# Side-chain recognition between a nanobody and an Hpt domain

The target was an Hpt domain-containing protein from Hyphomicrobiales.

Target sequence: MNDVPEVSTAEVAGEETFQARMTELRRRFVERTRRDADLVRTFTSRLERGEPLAGDLLRDLARTAHGLSGAAGVFGFEAISEAAHRLERRVRRLDGDVGDPRPMLATLEAELEALWARADLV

Starting nanobody, numbered sequentially along the chain: QVQLQESGGGLVQAGGSLRLSCTTSGLTSSNILLSWFRQAPGEEREFVGAIVAGEWLTDYADSVKGRFTISRDNAKNTFYLQMNSLKTEDTAVYYCAAFQPGGTDGGIKLLYWGQGTQVTVSS

A model of the two together, with the target as the first chain:
Amino acid sequence: MNDVPEVSTAEVAGEETFQARMTELRRRFVERTRRDADLVRTFTSRLERGEPLAGDLLRDLARTAHGLSGAAGVFGFEAISEAAHRLERRVRRLDGDVGDPRPMLATLEAELEALWARADLV
Amino acid sequence: QVQLQESGGGLVQAGGSLRLSCTTSGLTSSNILLSWFRQAPGEEREFVGAIVAGEWLTDYADSVKGRFTISRDNAKNTFYLQMNSLKTEDTAVYYCAAFQPGGTDGGIKLLYWGQGTQVTVSS
Repeated sequence: MNDVPEVSTAEVAGEETFQARMTELRRRFVERTRRDADLVRTFTSRLERGEPLAGDLLRDLARTAHGLSGAAGVFGFEAISEAAHRLERRVRRLDGDVGDPRPMLATLEAELEALWARADLV
Repeated sequence: QVQLQESGGGLVQAGGSLRLSCTTSGLTSSNILLSWFRQAPGEEREFVGAIVAGEWLTDYADSVKGRFTISRDNAKNTFYLQMNSLKTEDTAVYYCAAFQPGGTDGGIKLLYWGQGTQVTVSS
């Protein structure tokens, strides 16, 4: 980086603006997780009814898990990020042997419930 | 160690388009928030837009919504600001910024700024 001096007054003001935006982005993340949870519950319900997760459904689940894992990591929700990552990896196995995703779905659902419990207390 | 470098600024007529680039290095995770800010002379630095986890979550200031789009190319460690329908009030120095949980400089600094690139919109 070229001869850049220490943090400027403009950078400090920008950081304050960014922190306000971060608070709003985190709120939107939490809100979106409720919609993601609805999708996860749909997959859980299908499995409880004995319905297999077909290719389209597996791709939808993997996509949801991927996005959730990344976003949770950004906002510091490590348990959610890891649970979603594990679900994604199970669903995306290249040899077609998906295995049983139910334990990973249950883990992710539990982590999301814990998130909302803390968010409600605030 | 974390470095951000903007490019693509210049002079453009109102109604025109311009694409800014921000090349990143030293980031240790793809789980980052990437954003653009701008600062006109005599003004505070203001938020333009942000993108989280690829395009999973995006946010734009009302003044640029529908005209500006942020995108990224992870293969090139670069993200972009596409600016369409430019107005004279878009004239500013544009900064890219990256937020990374934990930071790579001993975990002390979580928000990193580029040096800025000038955009001038003439009527």

All structures and outcomes here came from computation, and no affinity was measured.

## 1. W56Y

The binder's W56, in CDR2, lay against target F29, R32, G67 and A71, with a backbone hydrogen bond to R32. Tyrosine was predicted to be helpful and was carried forward. It preserved those contacts, reached target L68 and hydrogen-bonded to D36. The site probably suited an aromatic ring tipped with a hydroxyl that could donate to the carboxylate.

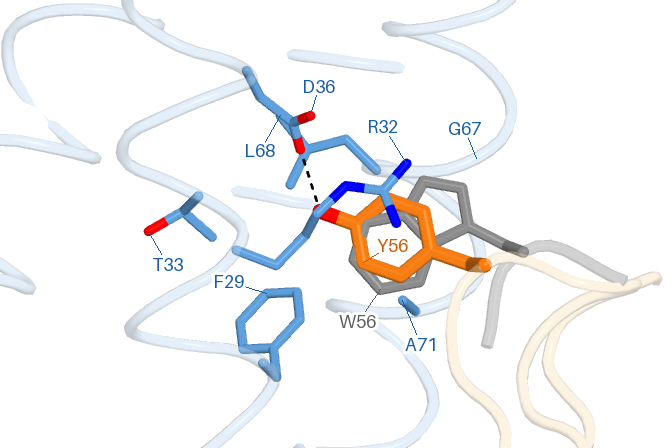
W56Y, with the old side chain gray, the new one orange, and target residues including F29, R32 and D36 blue. Each close-up shows one of several predicted models, with close polar atoms joined by dashes; a bond that most other predictions lack is treated as absent in the text.

## 2. L57G

Next along CDR2, L57 rested on target R28, F29 and F75. Compared with the best design so far, glycine was predicted to be very harmful, and it was rejected. It only grazed target R32. Removing the side chain likely left a hydrophobic patch uncovered and loosened the loop.

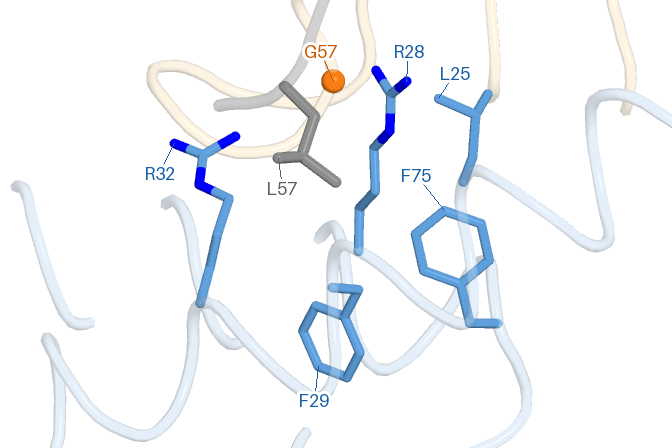
L57G beside target R28, F29 and F75.

## 3. S30N

The binder's S30, in CDR1, had no lasting contact with the target. This substitution was predicted to be helpful and joined the design. Asparagine leaned on target H66 and hydrogen-bonded to both its side chain and its backbone, suggesting that the longer amide reached partners that serine could not.

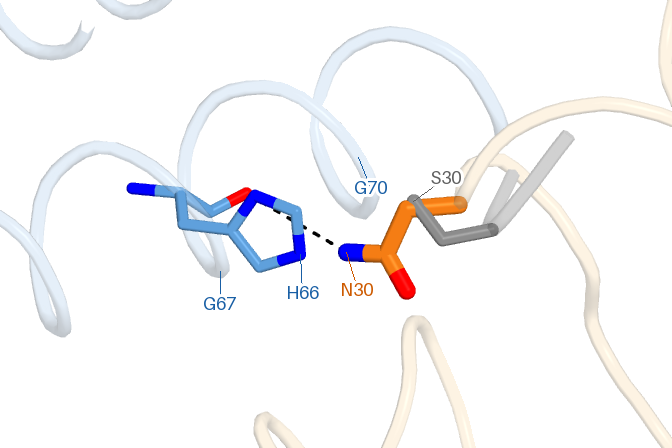
S30N near target H66, G67 and G70.

## 4. N31S/E55G/I108V

In the binder, N31 of CDR1 touched target G70, E55 of CDR2 had no stable partner, and I108 of CDR3 brushed target E15. Together the substitutions were predicted to be helpful, and all were retained.

S31 hydrogen-bonded to the backbone of target G70 and settled against G73 and V74, while G55 and V108 made no persistent contact. The binder's L57 gained target L25, but N30 lost its bonds to target H66. A small hydroxyl may have suited the glycine-rich surface, although no single substitution could be credited.

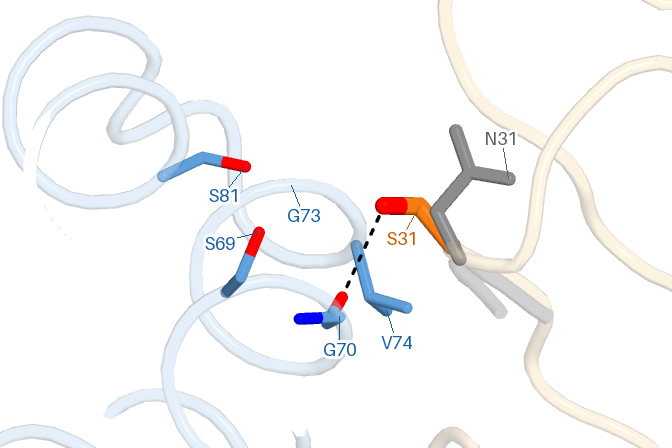
N31S beside target G70, G73 and V74.

## 5. F99I

F99, in the binder's CDR3, covered target F18, M22 and V74. Isoleucine was predicted to be harmful, so phenylalanine stayed. I99 reached only F18, the pose shifted, and binder framework residues F37 and R45 lost target G14 and A10, respectively. The shorter, branched side chain apparently could not span the patch as the ring had.

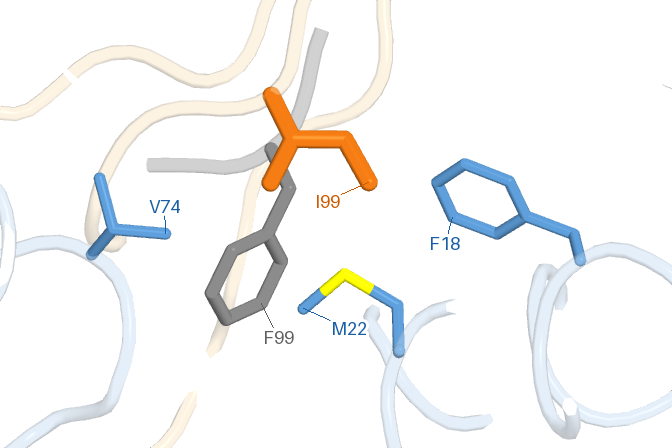
F99I with target F18, M22 and V74.

## 6. A53Q

A53, in the binder's CDR2, sat against target G70. The substitution was predicted to be harmful and was dropped. Glutamine still touched G70 but found no new partner, and the neighboring binder residue V52 lost target L25. A longer polar side chain may have been awkward so close to the helix backbone.

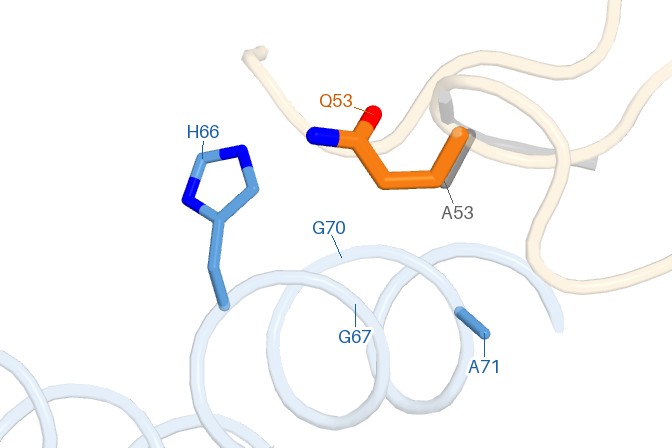
A53Q near target G67, G70 and A71.

## 7. A53K

The same alanine, resting on target G70, was next replaced by lysine. This too was predicted to be harmful, and alanine remained. K53 held no steady contact, and binder V52 again lost target L25. Both results were consistent with a close approach better served by a methyl group than by a long polar chain.

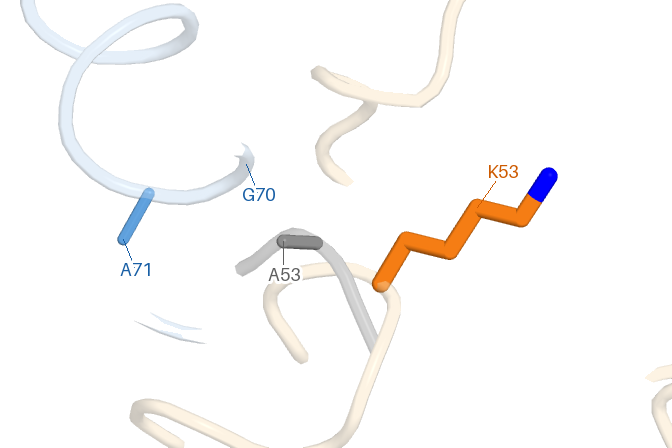
A53K beside target G70 and A71.

## 8. S35I/Y56Q/L111V

The binder's S35, in CDR1, skimmed target F18, and L111, in CDR3, lay on target E15 and F18. Y56 occupied its site among target F29, R32, D36, G67, L68 and A71. The combination was predicted to be severely harmful and was discarded.

I35 made firmer contact with target F18, but Q56 only brushed R32, V111 lost its partners, and the binder moved. Loss of the ring was a plausible cause, though this step could not separate the substitutions.

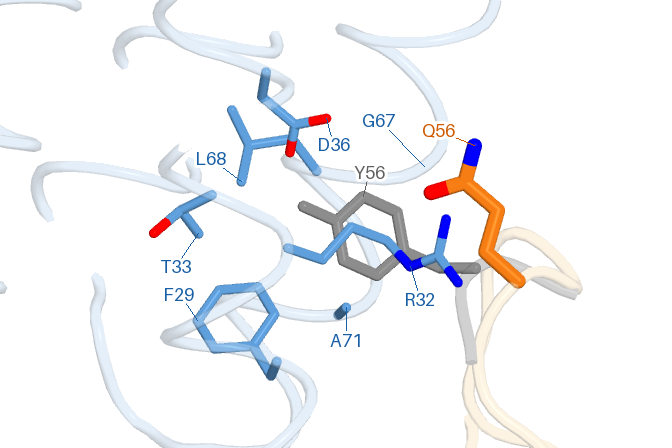
Y56Q with target F29, R32, D36 and L68.

## 9. Y56H

Here Y56 alone was changed, a residue that packed between target F29, R32 and the G67–A71 stretch and hydrogen-bonded to D36. Histidine was predicted to be very harmful and was not kept. Only the packing and backbone bond with R32 survived. Aromaticity was evidently insufficient, perhaps because this smaller, more polar ring neither filled the site nor reached D36.

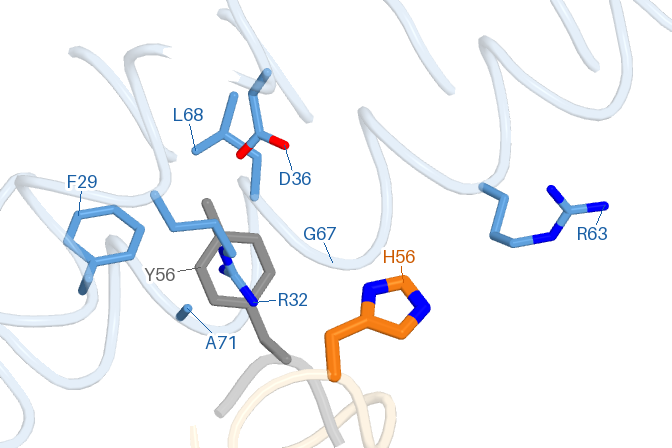
Y56H with target F29, R32, D36 and A71.

## 10. N30L/P101V/L111F

The binder's N30 by now only grazed target H66 and G70. In CDR3, P101 touched target V74, and L111 touched E15 and F18. As a set, the substitutions were predicted to be highly harmful, and none was adopted.

L30 had no stable contact, V101 added target M22, and F111 left target F18 to spread over V7, S8, V12 and E15. The pose changed, and binder S31 lost its hydrogen bond to target G70. The new packing may have come at the expense of the established fit, but the responsible substitution remained unknown.

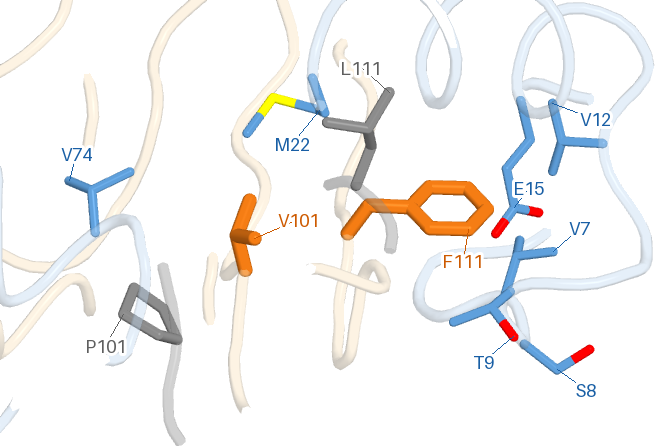
L111F and P101V with target V7, V12, E15, M22 and V74.

## 11. Y56I

Isoleucine replaced the binder tyrosine that bridged target F29, L68 and D36. It was predicted to be harmful, though less so than histidine, and Y56 stayed. I56 held target R32, G67 and A71 but missed F29, L68 and D36. Its hydrophobic bulk probably supplied part of the packing without the ring's reach.

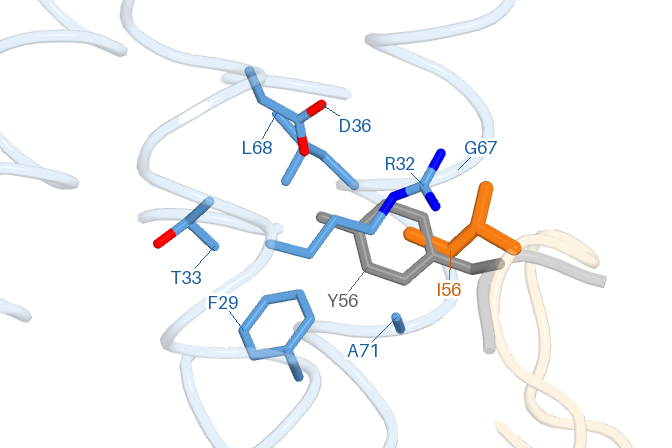
Y56I among target F29, R32, G67 and A71.

## 12. L57S

In the best design so far, L57 lay across target L25, R28 and F29. Serine, predicted to be harmful, was set aside. Like glycine, it merely brushed target R32. Binder D59 gained a salt bridge to target R28, but this apparently did not repay the lost nonpolar packing.

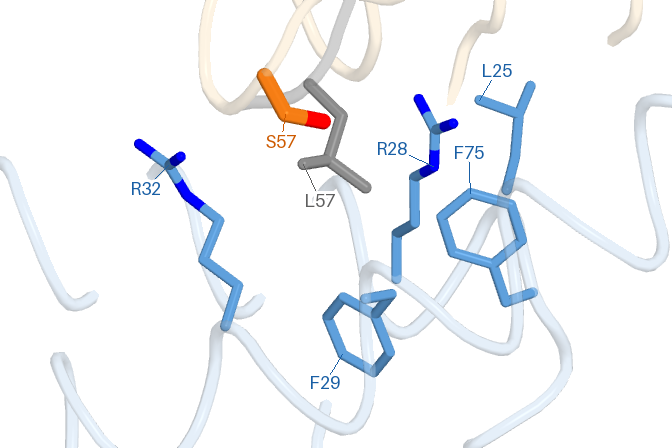
L57S beside target L25, R28 and F29.

## 13. L33S

L33, in the binder's CDR1, joined target F18 and V74. The substitution was predicted to be strongly harmful, so leucine was retained. Serine scarcely met V74, the pose shifted, and binder S31 lost its hold on target G70 and G73. Leucine had likely anchored the loop on the hydrophobic patch it shared with binder F99.

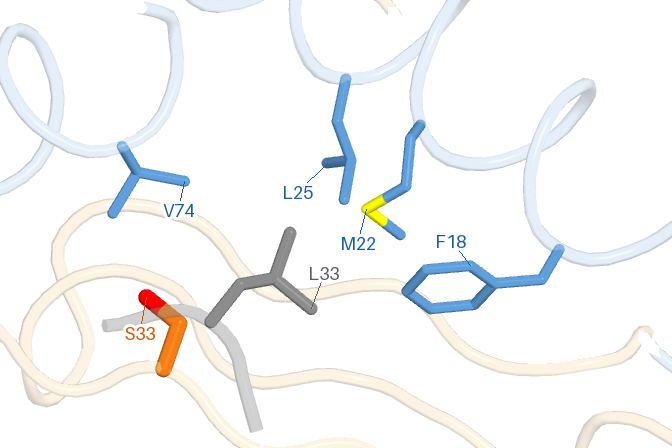
L33S with target F18, M22, L25 and V74.

## 14. L57K

Lysine took the place of L57, which covered target L25, R28 and F29. It was predicted to be very harmful and was rejected. No reliable binding arrangement emerged, so its contacts could not be read. As with glycine and serine, leucine's nonpolar fit was presumably lost, and a positive charge near target R28 and R32 may have added repulsion.

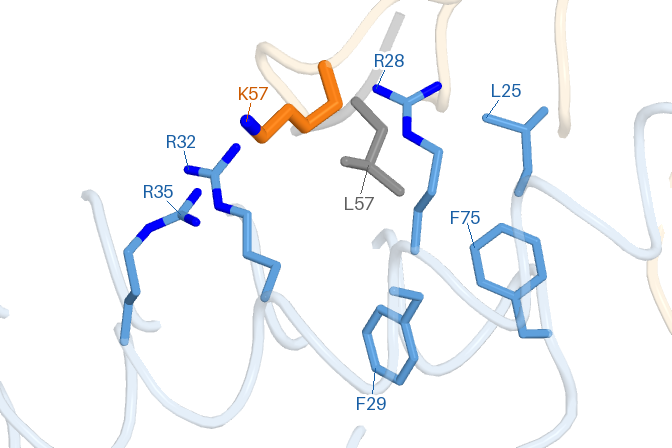
L57K laid onto the earlier design's pose, near target L25, R28, F29 and R32.

## 15. S31R

The binder's S31 hydrogen-bonded to the backbone of target G70 and touched G73 and V74. Arginine was predicted to be harmless but no improvement, and serine stayed. R31 lay along target G70 and G73 and formed a salt bridge with E78, while binder N30 recovered its bonds to target H66. These gains may have simply offset the lost backbone bond and V74 contact.

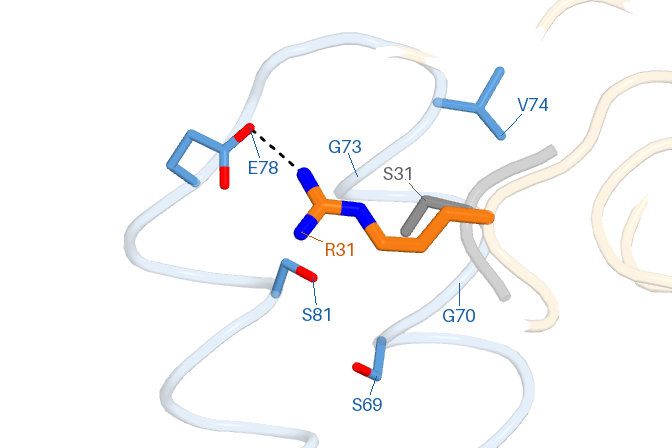
S31R with target G70, G73, V74 and E78.

## 16. Y56N

Asparagine replaced Y56, whose ring met target F29, R32 and L68 and whose hydroxyl bonded to D36. The change was predicted to be severely harmful and was not adopted. N56 hardly touched R32, the binder shifted, and its L33 lost target F18 and V74. A short amide probably offered too little nonpolar surface, in keeping with the other substitutions here.

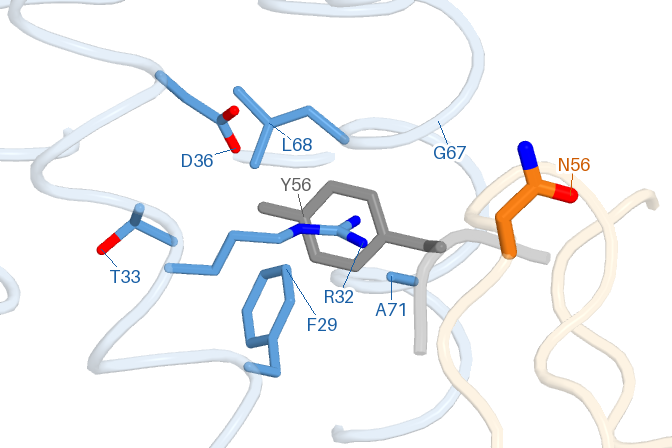
Y56N with target F29, R32, D36 and L68.

## What the predictions favored

The best design overall came from step 4. It carried S30N/N31S/E55G/W56Y/I108V and was predicted to be a large improvement on the start, with a confidently modelled interface.

Final nanobody: QVQLQESGGGLVQAGGSLRLSCTTSGLTSNSILLSWFRQAPGEEREFVGAIVAGGYLTDYADSVKGRFTISRDNAKNTFYLQMNSLKTEDTAVYYCAAFQPGGTDGGVKLLYWGQGTQVTVSS

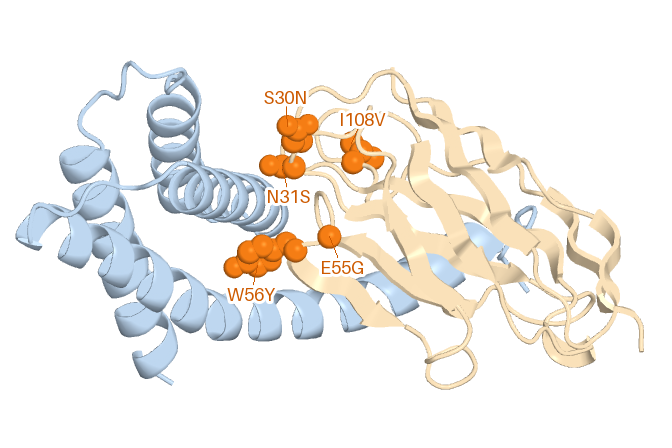
The final complex, with the target pale blue, the binder pale orange, and side chains that differ from the start as orange spheres.

The predictions favored a binder that covered the nonpolar faces of the target's helices. Binder position 56 needed a large aromatic ring, best of all tyrosine, which also reached target D36. Position 57 preferred leucine against target L25, R28 and F29, while binder L33 and F99 covered target F18 and V74. Position 53 did best with a small alanine against target G70.

Polar side chains suited CDR1 positions 30 and 31. Asparagine was favored at 30, although its bonds to target H66 did not persist, and 31 accepted serine or arginine. The binder's V52 packing and its D59 salt bridge to target R21 were part of the final interface but went untested.

The predictions argued against shrinking the hydrophobic side chains at binder positions 33, 57 and 99, losing the large ring at 56, adding positive charge at 57, or placing long polar side chains at 53. New contacts did not compensate when these were disturbed.